Target, a META domain-containing protein from Paracoccus: MLRYRNTIITLAALSLMSACAANGTGSAGKPPVGNYLVVSIDGNSAPSGTTMQIGEDHRVSGKGPCNMYGGQITETNGALTIIGVSQTRMACLEPARAAGDARFATALQSVTSYRSLSDKGGIALIDTEGKERLRLQPGQE

Starting design, a 77-residue minibinder: MEVFEYEDPVVRREIIDGKLVLRLRFKSREDALEFFNNVFLAEPQKFLKELVGDAPSADVFILDEKGNLVAEVEYFN

Co-folded model of the target and the binder:
Amino acid sequence: MLRYRNTIITLAALSLMSACAANGTGSAGKPPVGNYLVVSIDGNSAPSGTTMQIGEDHRVSGKGPCNMYGGQITETNGALTIIGVSQTRMACLEPARAAGDARFATALQSVTSYRSLSDKGGIALIDTEGKERLRLQPGQE
Amino acid sequence: MEVFEYEDPVVRREIIDGKLVLRLRFKSREDALEFFNNVFLAEPQKFLKELVGDAPSADVFILDEKGNLVAEVEYFN
Repeated sequence: MLRYRNTIITLAALSLMSACAANGTGSAGKPPVGNYLVVSIDGNSAPSGTTMQIGEDHRVSGKGPCNMYGGQITETNGALTIIGVSQTRMACLEPARAAGDARFATALQSVTSYRSLSDKGGIALIDTEGKERLRLQPGQE
Repeated sequence: MEVFEYEDPVVRREIIDGKLVLRLRFKSREDALEFFNNVFLAEPQKFLKELVGDAPSADVFILDEKGNLVAEVEYFN
């Protein structure tokens, strides 16, 4: 039987390195921390209210086209990967939002890099073929 | 601040129609909801990675003490 326990433990761990940016080889860094609106999925406008939070701990989460989702950004050999993608399965009142959830989950799993857009902190998340899978804009405060 | 401790769920792992299914039954609805909120929204891979193994995905059913569904989640490995 697998056991899962969450215990309060006093961590006296020292934070030795603050903000140790990955200098040098592999320069495909992780996208900036922040709250984003997802404005496009595979080149099509994302349903309104689609969001992505990218945390200091490199977690991604938010509201997809219909369902909530989560995942973890990791980096291997300079390539970005979003692992552990999870998505709720609540009923969607609009079929387009349900179809959007499926496309969104597929897009998340395909991302291998990002590109900063030239305007106002926008970000494109890109797959191994160079295709823009997601387009993000910073959300308001 | 006190962190709520979770009672270990009873875990059932099955392959149904070629897809991995995980059923996690908690001792109370409150525990099931706390698990859903803290694991799904935070780090689902920490709990699920060993259970999922090499399967490409899993359907995860989070159940209360009576076996009633609290949440259903699809996890992509």

The site comprised the target's strand residues Arg59, Ser61, Met68, Tyr69, Gly70, Ser86, Gln87 and Thr88, and its loop residues Asp57, Gly84, Val85 and Arg89. At the start, the binder's fourth strand paired with the target's backbone at Val85, Gln87 and Arg89, while the binder's Asp59, Glu72 and Glu74 formed salt bridges with Arg89. Nearby, the binder's Phe40 lay against the target's Met68, Tyr69 and Ser86 through Thr88.

All structures here, and all effects on binding, were computational calls drawn from predicted complexes, and none was measured. Each trial changed the binder and compared the result with the reference, meaning the best design up to that point.

## Trial 1: Leu41Asp

The binder's Leu41, in a loop, only grazed the target's Met68 and was changed to aspartate. The modelled complex suggested that this tightened binding greatly, and the variant became the reference.

Asp41 lightly touched the target's Arg59, and the binder shifted position. Its Phe40 gained contact with the target's Gly70, while its Gln45 hydrogen-bonded to Ser86 and its Tyr75 settled against that same serine. A small polar residue probably suited this spot better than a poorly buried leucine, letting its neighbours seat more closely.

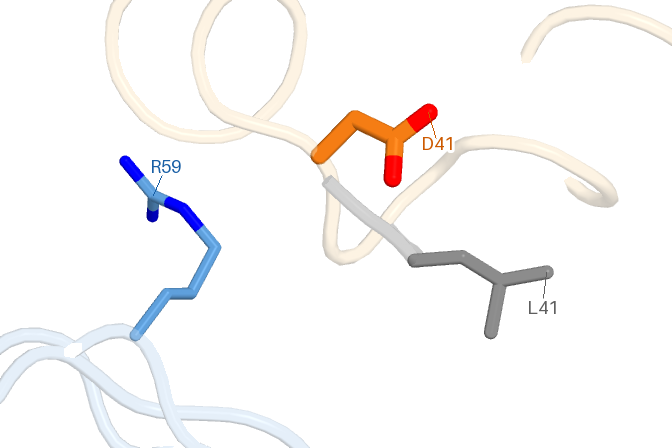
Leu41Asp beside the target's Arg59, with the old binder laid onto the new pose and the old side chain gray, the new one orange and target residues blue. These views use one predicted model apiece and draw its polar contacts as dashes; only those that persist from model to model count as bonds in the text.

## Trial 2: Tyr75Asn and Phe76Leu

Both changes fell in the binder's fourth strand. Tyr75 had rested on the target's Gly84 and Ser86, while Phe76 paired backbones with Val85 and lay against Val85 and Gln109. Predicted binding came out far worse, and the reference stayed.

The variant could not be placed reliably on the target. Removing two adjacent rings may have stripped too much surface from this end of the strand, though neither change could be blamed individually.

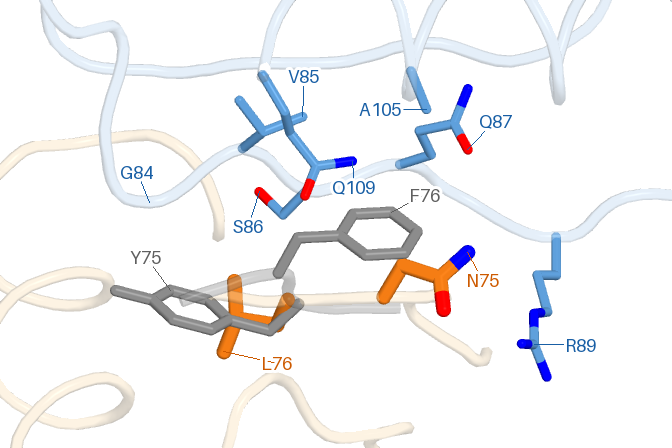
Tyr75Asn and Phe76Leu, laid onto the earlier pose, near the target's Gly84, Val85, Ser86 and Gln109.

## Trial 3: Phe36Leu and Phe76His

The binder's Phe36, in the first helix, had leaned on the target's Thr88, and Phe76 still met Val85 and Gln109. For the variant with leucine and histidine in their places, predicted affinity rose sharply, and both changes entered the reference.

Leu36 lay against the target's Met68. His76 contacted Gly84 and Val85 and made a hydrogen bond involving the backbone with Ser86. Three contacts went, between the binder's Phe40, Gln45 and Tyr75 and the target's Thr88, Ser86 and Gly84, respectively. A compact polar ring plausibly suited this stretch of exposed backbone, but the gain belonged to the pair of changes.

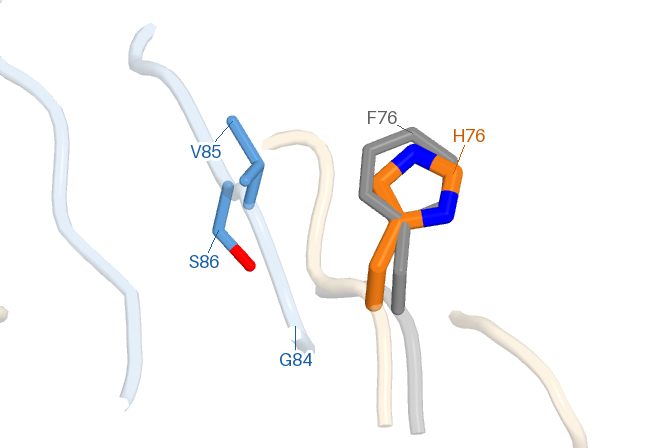
Phe76His with the target's Gly84, Val85 and Ser86, the old binder laid onto the new pose.

## Trial 4: Phe40Ile and Asp41Glu

In the binder's loop, Phe40 had covered the target's Met68, Tyr69, Gly70, Ser86 and Gln87, and Asp41 had brushed Arg59. Modelled with isoleucine and glutamate there, the variant seemed a much weaker binder and was set aside.

Ile40 reached Thr88 but lost Gly70 and Gln87, and Glu41 only skimmed Arg59, Ser61 and Met68. The pose moved, the binder's Leu36 left Met68, and its His76 traded the Ser86 bond for backbone pairing with Gly84 and Val85. A branched side chain may have fitted poorly where a flat ring had lain, although the glutamate could also have contributed.

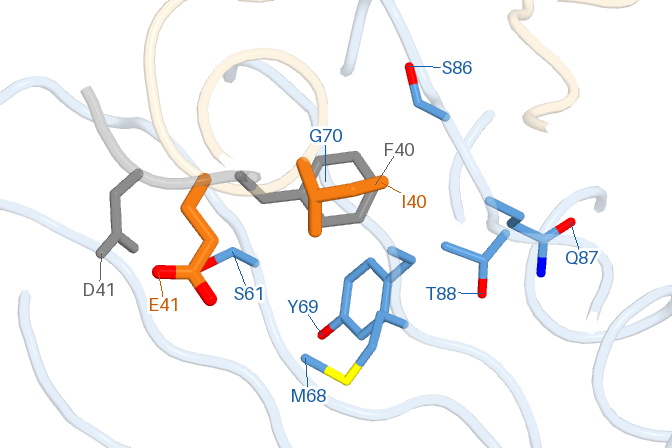
Phe40Ile and Asp41Glu among the target's Ser61, Met68, Tyr69, Gly70 and Ser86 through Thr88.

## Trial 5: Gln45Met

Gln45, in the binder's second helix, no longer had any consistent contact with the target. The modelled complex suggested that methionine here tightened binding, and the change was carried into the reference.

Met45 made no lasting contact either. Elsewhere, the binder's Phe40 regained the target's Thr88, and its Leu36 lost Met68. The benefit was presumably indirect, perhaps because methionine, which favors helices, steadied the segment following the loop.

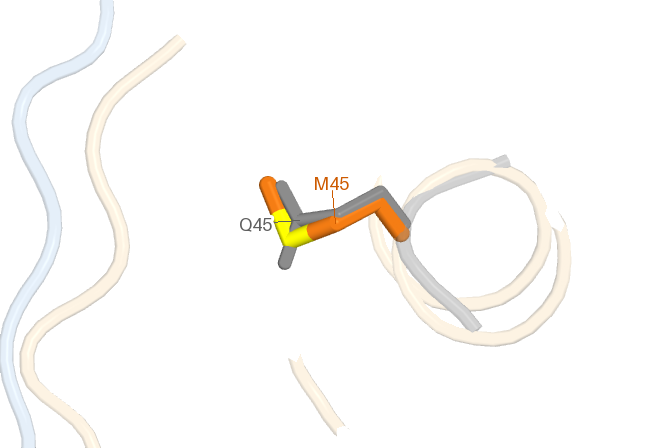
Gln45Met, with no target residue close enough to draw.

## Trial 6: Asp41Ser

The binder's Asp41, in light contact with the target's Arg59, was changed to serine. Predicted binding came out about equivalent, so the reference kept aspartate.

Ser41 brushed Arg59 in the same way. Since a neutral residue served as well, the gain in trial 1 probably owed more to replacing leucine with something small and polar than to charge attraction.

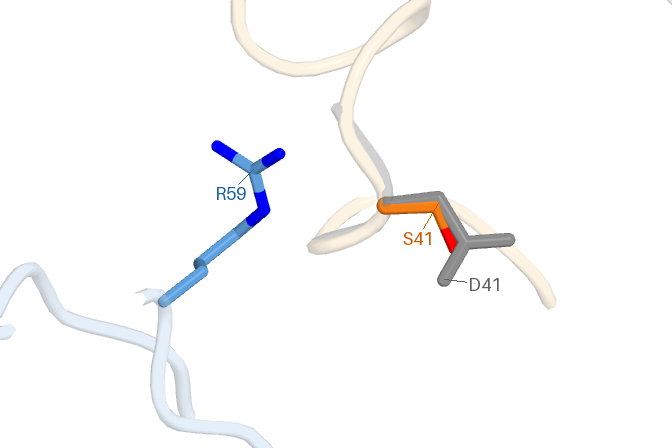
Asp41Ser beside the target's Arg59, the old binder laid onto the new pose.

## Trial 7: His76Tyr

The binder's His76 had contacted the target's Gly84 and Val85 and hydrogen-bonded with Ser86. For the tyrosine variant, predicted affinity fell, and histidine stayed.

Tyr76 kept all of these interactions, so the contacts did not explain the drop. The larger ring may simply have fitted less comfortably.

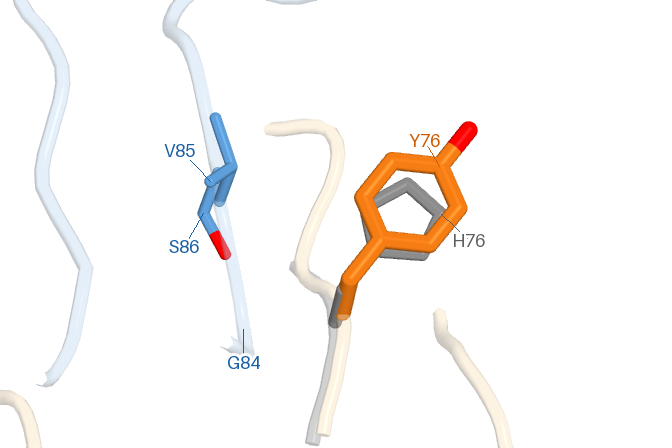
His76Tyr with the target's Gly84, Val85 and Ser86.

## Trial 8: Asp59Arg

Asp59, in the binder's third strand, had formed a salt bridge with the target's Arg89. With arginine in its place, the modelled variant seemed no different as a binder, and the reference was unchanged.

The new arginine made no steady contact, and the binder's Lys19 no longer sat near the like charge of Arg89. The bridge was apparently dispensable, perhaps because the binder's Glu72 and Glu74 already served Arg89, or because easing the repulsion offset the loss.

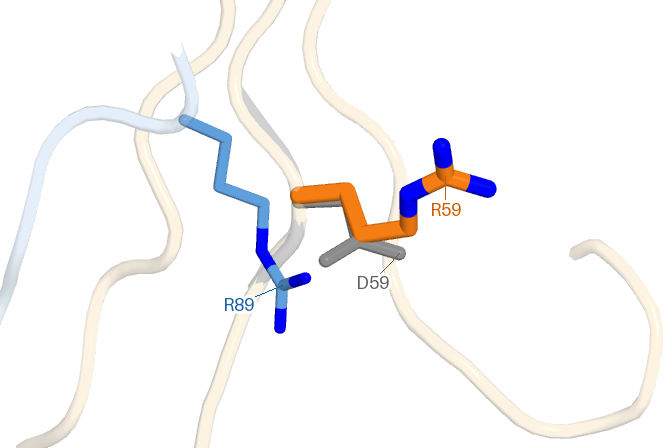
The binder's Asp59Arg change near the target's Arg89.

## Trial 9: Val39Gly

The binder's Val39, a loop residue that just reached the target's Met68, was changed to glycine. The modelling suggested that this loosened binding severely, and valine was retained.

No dependable pose emerged. So faint a contact hardly accounted for the loss. More likely, glycine made the loop too flexible or removed internal packing that held the adjacent Phe40 in place.

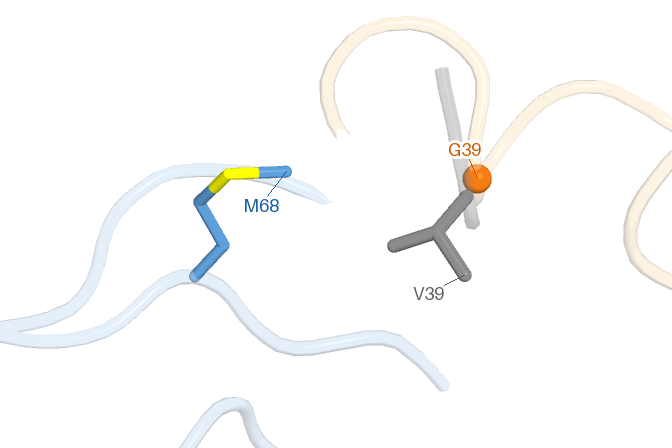
Val39Gly, laid onto the earlier pose, near the target's Met68.

## Trial 10: Phe40Tyr and Glu74Lys

In the reference, the binder's Phe40 spanned the target's Met68 through Gly70 and Ser86 through Thr88, with a backbone hydrogen bond to Arg59. The binder's Glu74 paired backbones with Gln87 and lay along Arg89 in a salt bridge. With tyrosine and lysine substituted, predicted binding was far worse, and neither was kept.

The complex could not be modelled with confidence. Lysine would put a positive charge beside Arg89, and tyrosine would push a hydroxyl into a close-packed patch, but this trial could not separate the two.

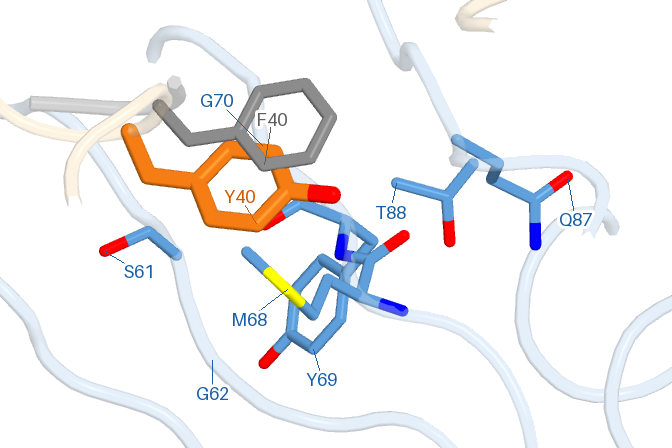
Phe40Tyr from the double variant, laid onto the earlier pose, near the target's Ser61, Met68, Tyr69, Gly70, Gln87 and Thr88.

## Trial 11: Phe40Tyr

The binder's Phe40, lying across the target's Met68 and Ser86 segments, was now changed to tyrosine alone. Predicted affinity fell steeply, and the reference stood.

Again there was no reliable placement. One added hydroxyl was therefore enough, probably because the ring's tip had no spare room or no partner for a polar group. This also left the effect of Glu74Lys unknown.

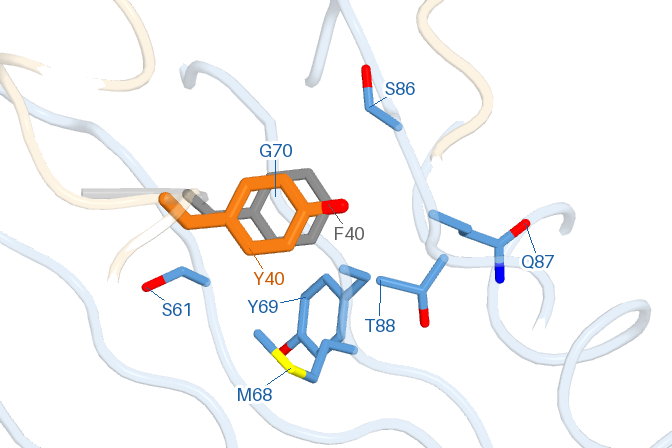
Phe40Tyr, laid onto the earlier pose, among the target's Ser61, Met68 through Gly70 and Ser86 through Thr88.

## Trial 12: Glu74Ser

The binder's Glu74 had paired with the backbone of the target's Gln87 and formed a salt bridge with Arg89. Modelled in complex, the serine variant seemed a weaker binder and was dropped.

Ser74 preserved the strand pairing and still touched Arg89, but offered it only a hydrogen bond. The missing negative charge was the likely cost. Unlike the bridge from the binder's Asp59, this one appeared to matter.

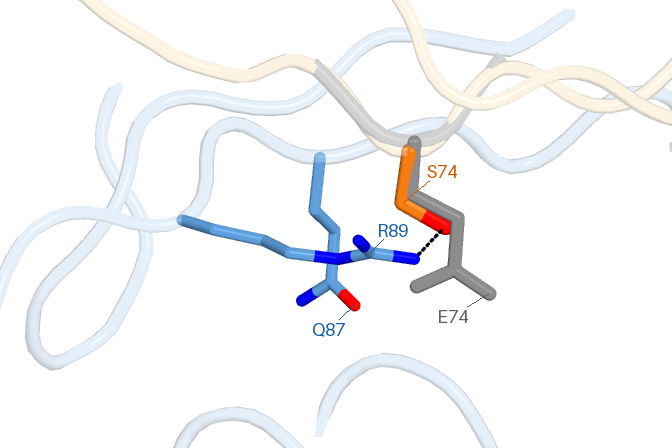
Glu74Ser with the target's Gln87 and Arg89.

## Trial 13: Phe40Met

The binder's Phe40, whose contacts ran from the target's Met68 to Thr88, was changed to methionine. The modelled complex suggested looser binding, so phenylalanine remained.

Met40 kept the bond to Arg59 and all the packing except that with Thr88, while the binder's Leu36 returned to Met68. A flexible nonpolar chain could probably trace much of the ring's footprint without filling it as well.

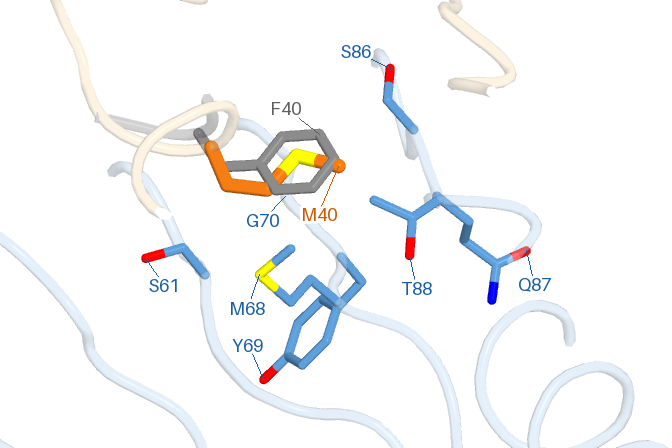
Phe40Met among the target's Ser61, Met68 through Gly70 and Ser86 through Thr88.

## Trial 14: Asp41Tyr

The binder's Asp41, which skimmed the target's Arg59, was changed to tyrosine. Predicted binding came out worse, and the reference held.

Tyr41 reached over to the target's Gln53, and the binder's Leu36 touched Met68, yet these extra contacts brought no net benefit. Taken with leucine, aspartate and serine, the result suggested that this loop position preferred small polar residues to bulky ones.

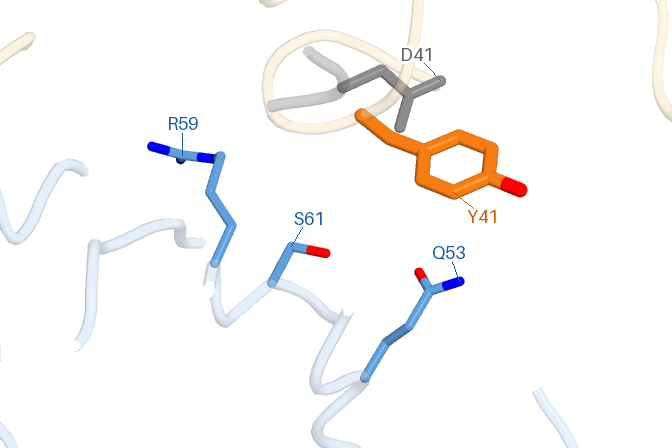
Asp41Tyr near the target's Gln53, Arg59 and Ser61.

## Trial 15: Phe40Leu

Leucine replaced the binder's Phe40, which had rested on the target's Tyr69, Gly70 and their neighbours. For this variant, predicted affinity dropped sharply, and the change was discarded.

No trustworthy pose was found. Being hydrophobic was evidently not enough, and leucine, shorter than methionine and branched, probably could not lie across both target segments.

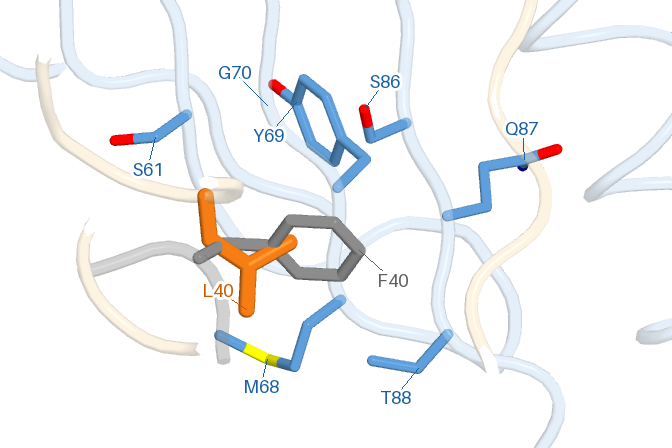
Phe40Leu, laid onto the earlier pose, among the target's Ser61, Met68 through Gly70 and Ser86 through Thr88.

## Trial 16: His76Pro

The binder's His76, set against the target's Gly84 and Val85 and bonded to Ser86, was changed to proline. In the model, the variant seemed a far weaker binder, and histidine was kept.

Pro76 touched all three residues, and the binder's Leu36 met Met68, but the hydrogen bond disappeared. Proline lacks a backbone NH and constrains the chain, which likely disturbed the end of the paired strand.

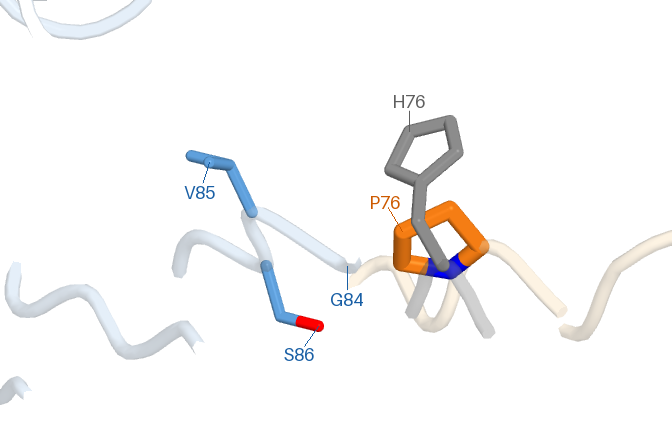
His76Pro with the target's Gly84, Val85 and Ser86.

## Trial 17: Phe40Asn

The binder's Phe40, spread over the target's Met68 and Ser86 segments, was changed to asparagine. The modelling suggested much looser binding, and the reference stayed.

The variant had no well-defined position on the target. A short polar amide presumably offered neither the reach nor the nonpolar face of the ring.

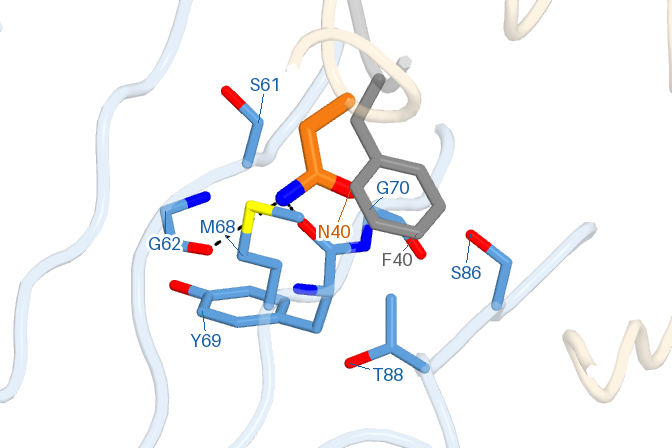
Phe40Asn, laid onto the earlier pose, near the target's Ser61, Met68 through Gly70, Ser86 and Thr88.

## Trial 18: Glu2Tyr

Glu2, in a loop near the binder's N-terminus, had no regular contact with the target. With tyrosine there, predicted affinity stayed about level, and the change was not adopted.

Tyr2 also stayed clear of the target, which probably explained the indifference, although the pose shifted and the binder's Leu36 touched the target's Met68.

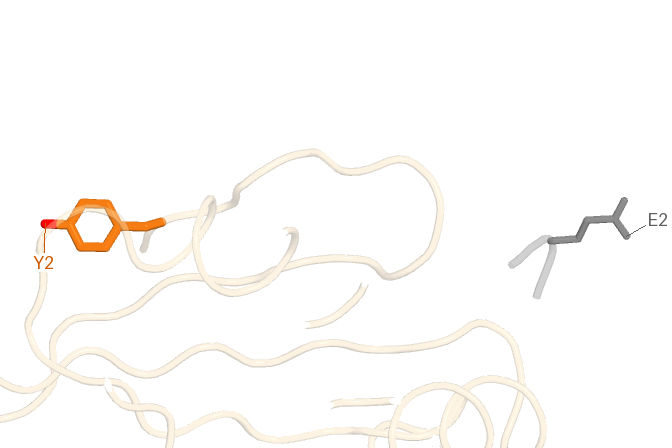
Glu2Tyr, the old binder laid onto the new pose, with no target residue close enough to draw.

## The final design

The best design was the one from trial 5, carrying Phe36Leu, Leu41Asp, Gln45Met and Phe76His. Its interface was modelled with confidence, and it was predicted to bind far better than the start.

Final sequence: MEVFEYEDPVVRREIIDGKLVLRLRFKSREDALEFLNNVFDAEPMKFLKELVGDAPSADVFILDEKGNLVAEVEYHN

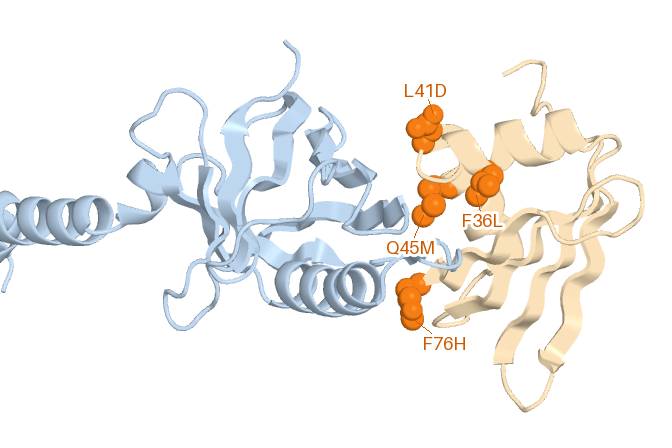
The whole final complex, with the target pale blue, the binder pale orange and side chains that differ from the start as orange spheres.

## What the target wanted

Above all, the predictions favored phenylalanine at binder position 40, lying across the target's Met68 through Gly70 and Ser86 through Thr88. Methionine cost the least among the replacements, while tyrosine, leucine and asparagine each cost heavily. Around that ring, they favored valine over glycine at 39, a small polar residue such as aspartate or serine at 41, and methionine over glutamine at 45.

They also favored a binder strand paired with the target's Gln87 and Arg89, with glutamate at 74 facing the arginine. The binder's Glu72 made a similar bridge but was never varied, and its Asp59 was replaceable. At 76, histidine, which arrived together with Leu36, did better than tyrosine and far better than proline. The predictions argued against bulk at 41, against losing the charge at 74, and against removing the rings at 75 and 76 together.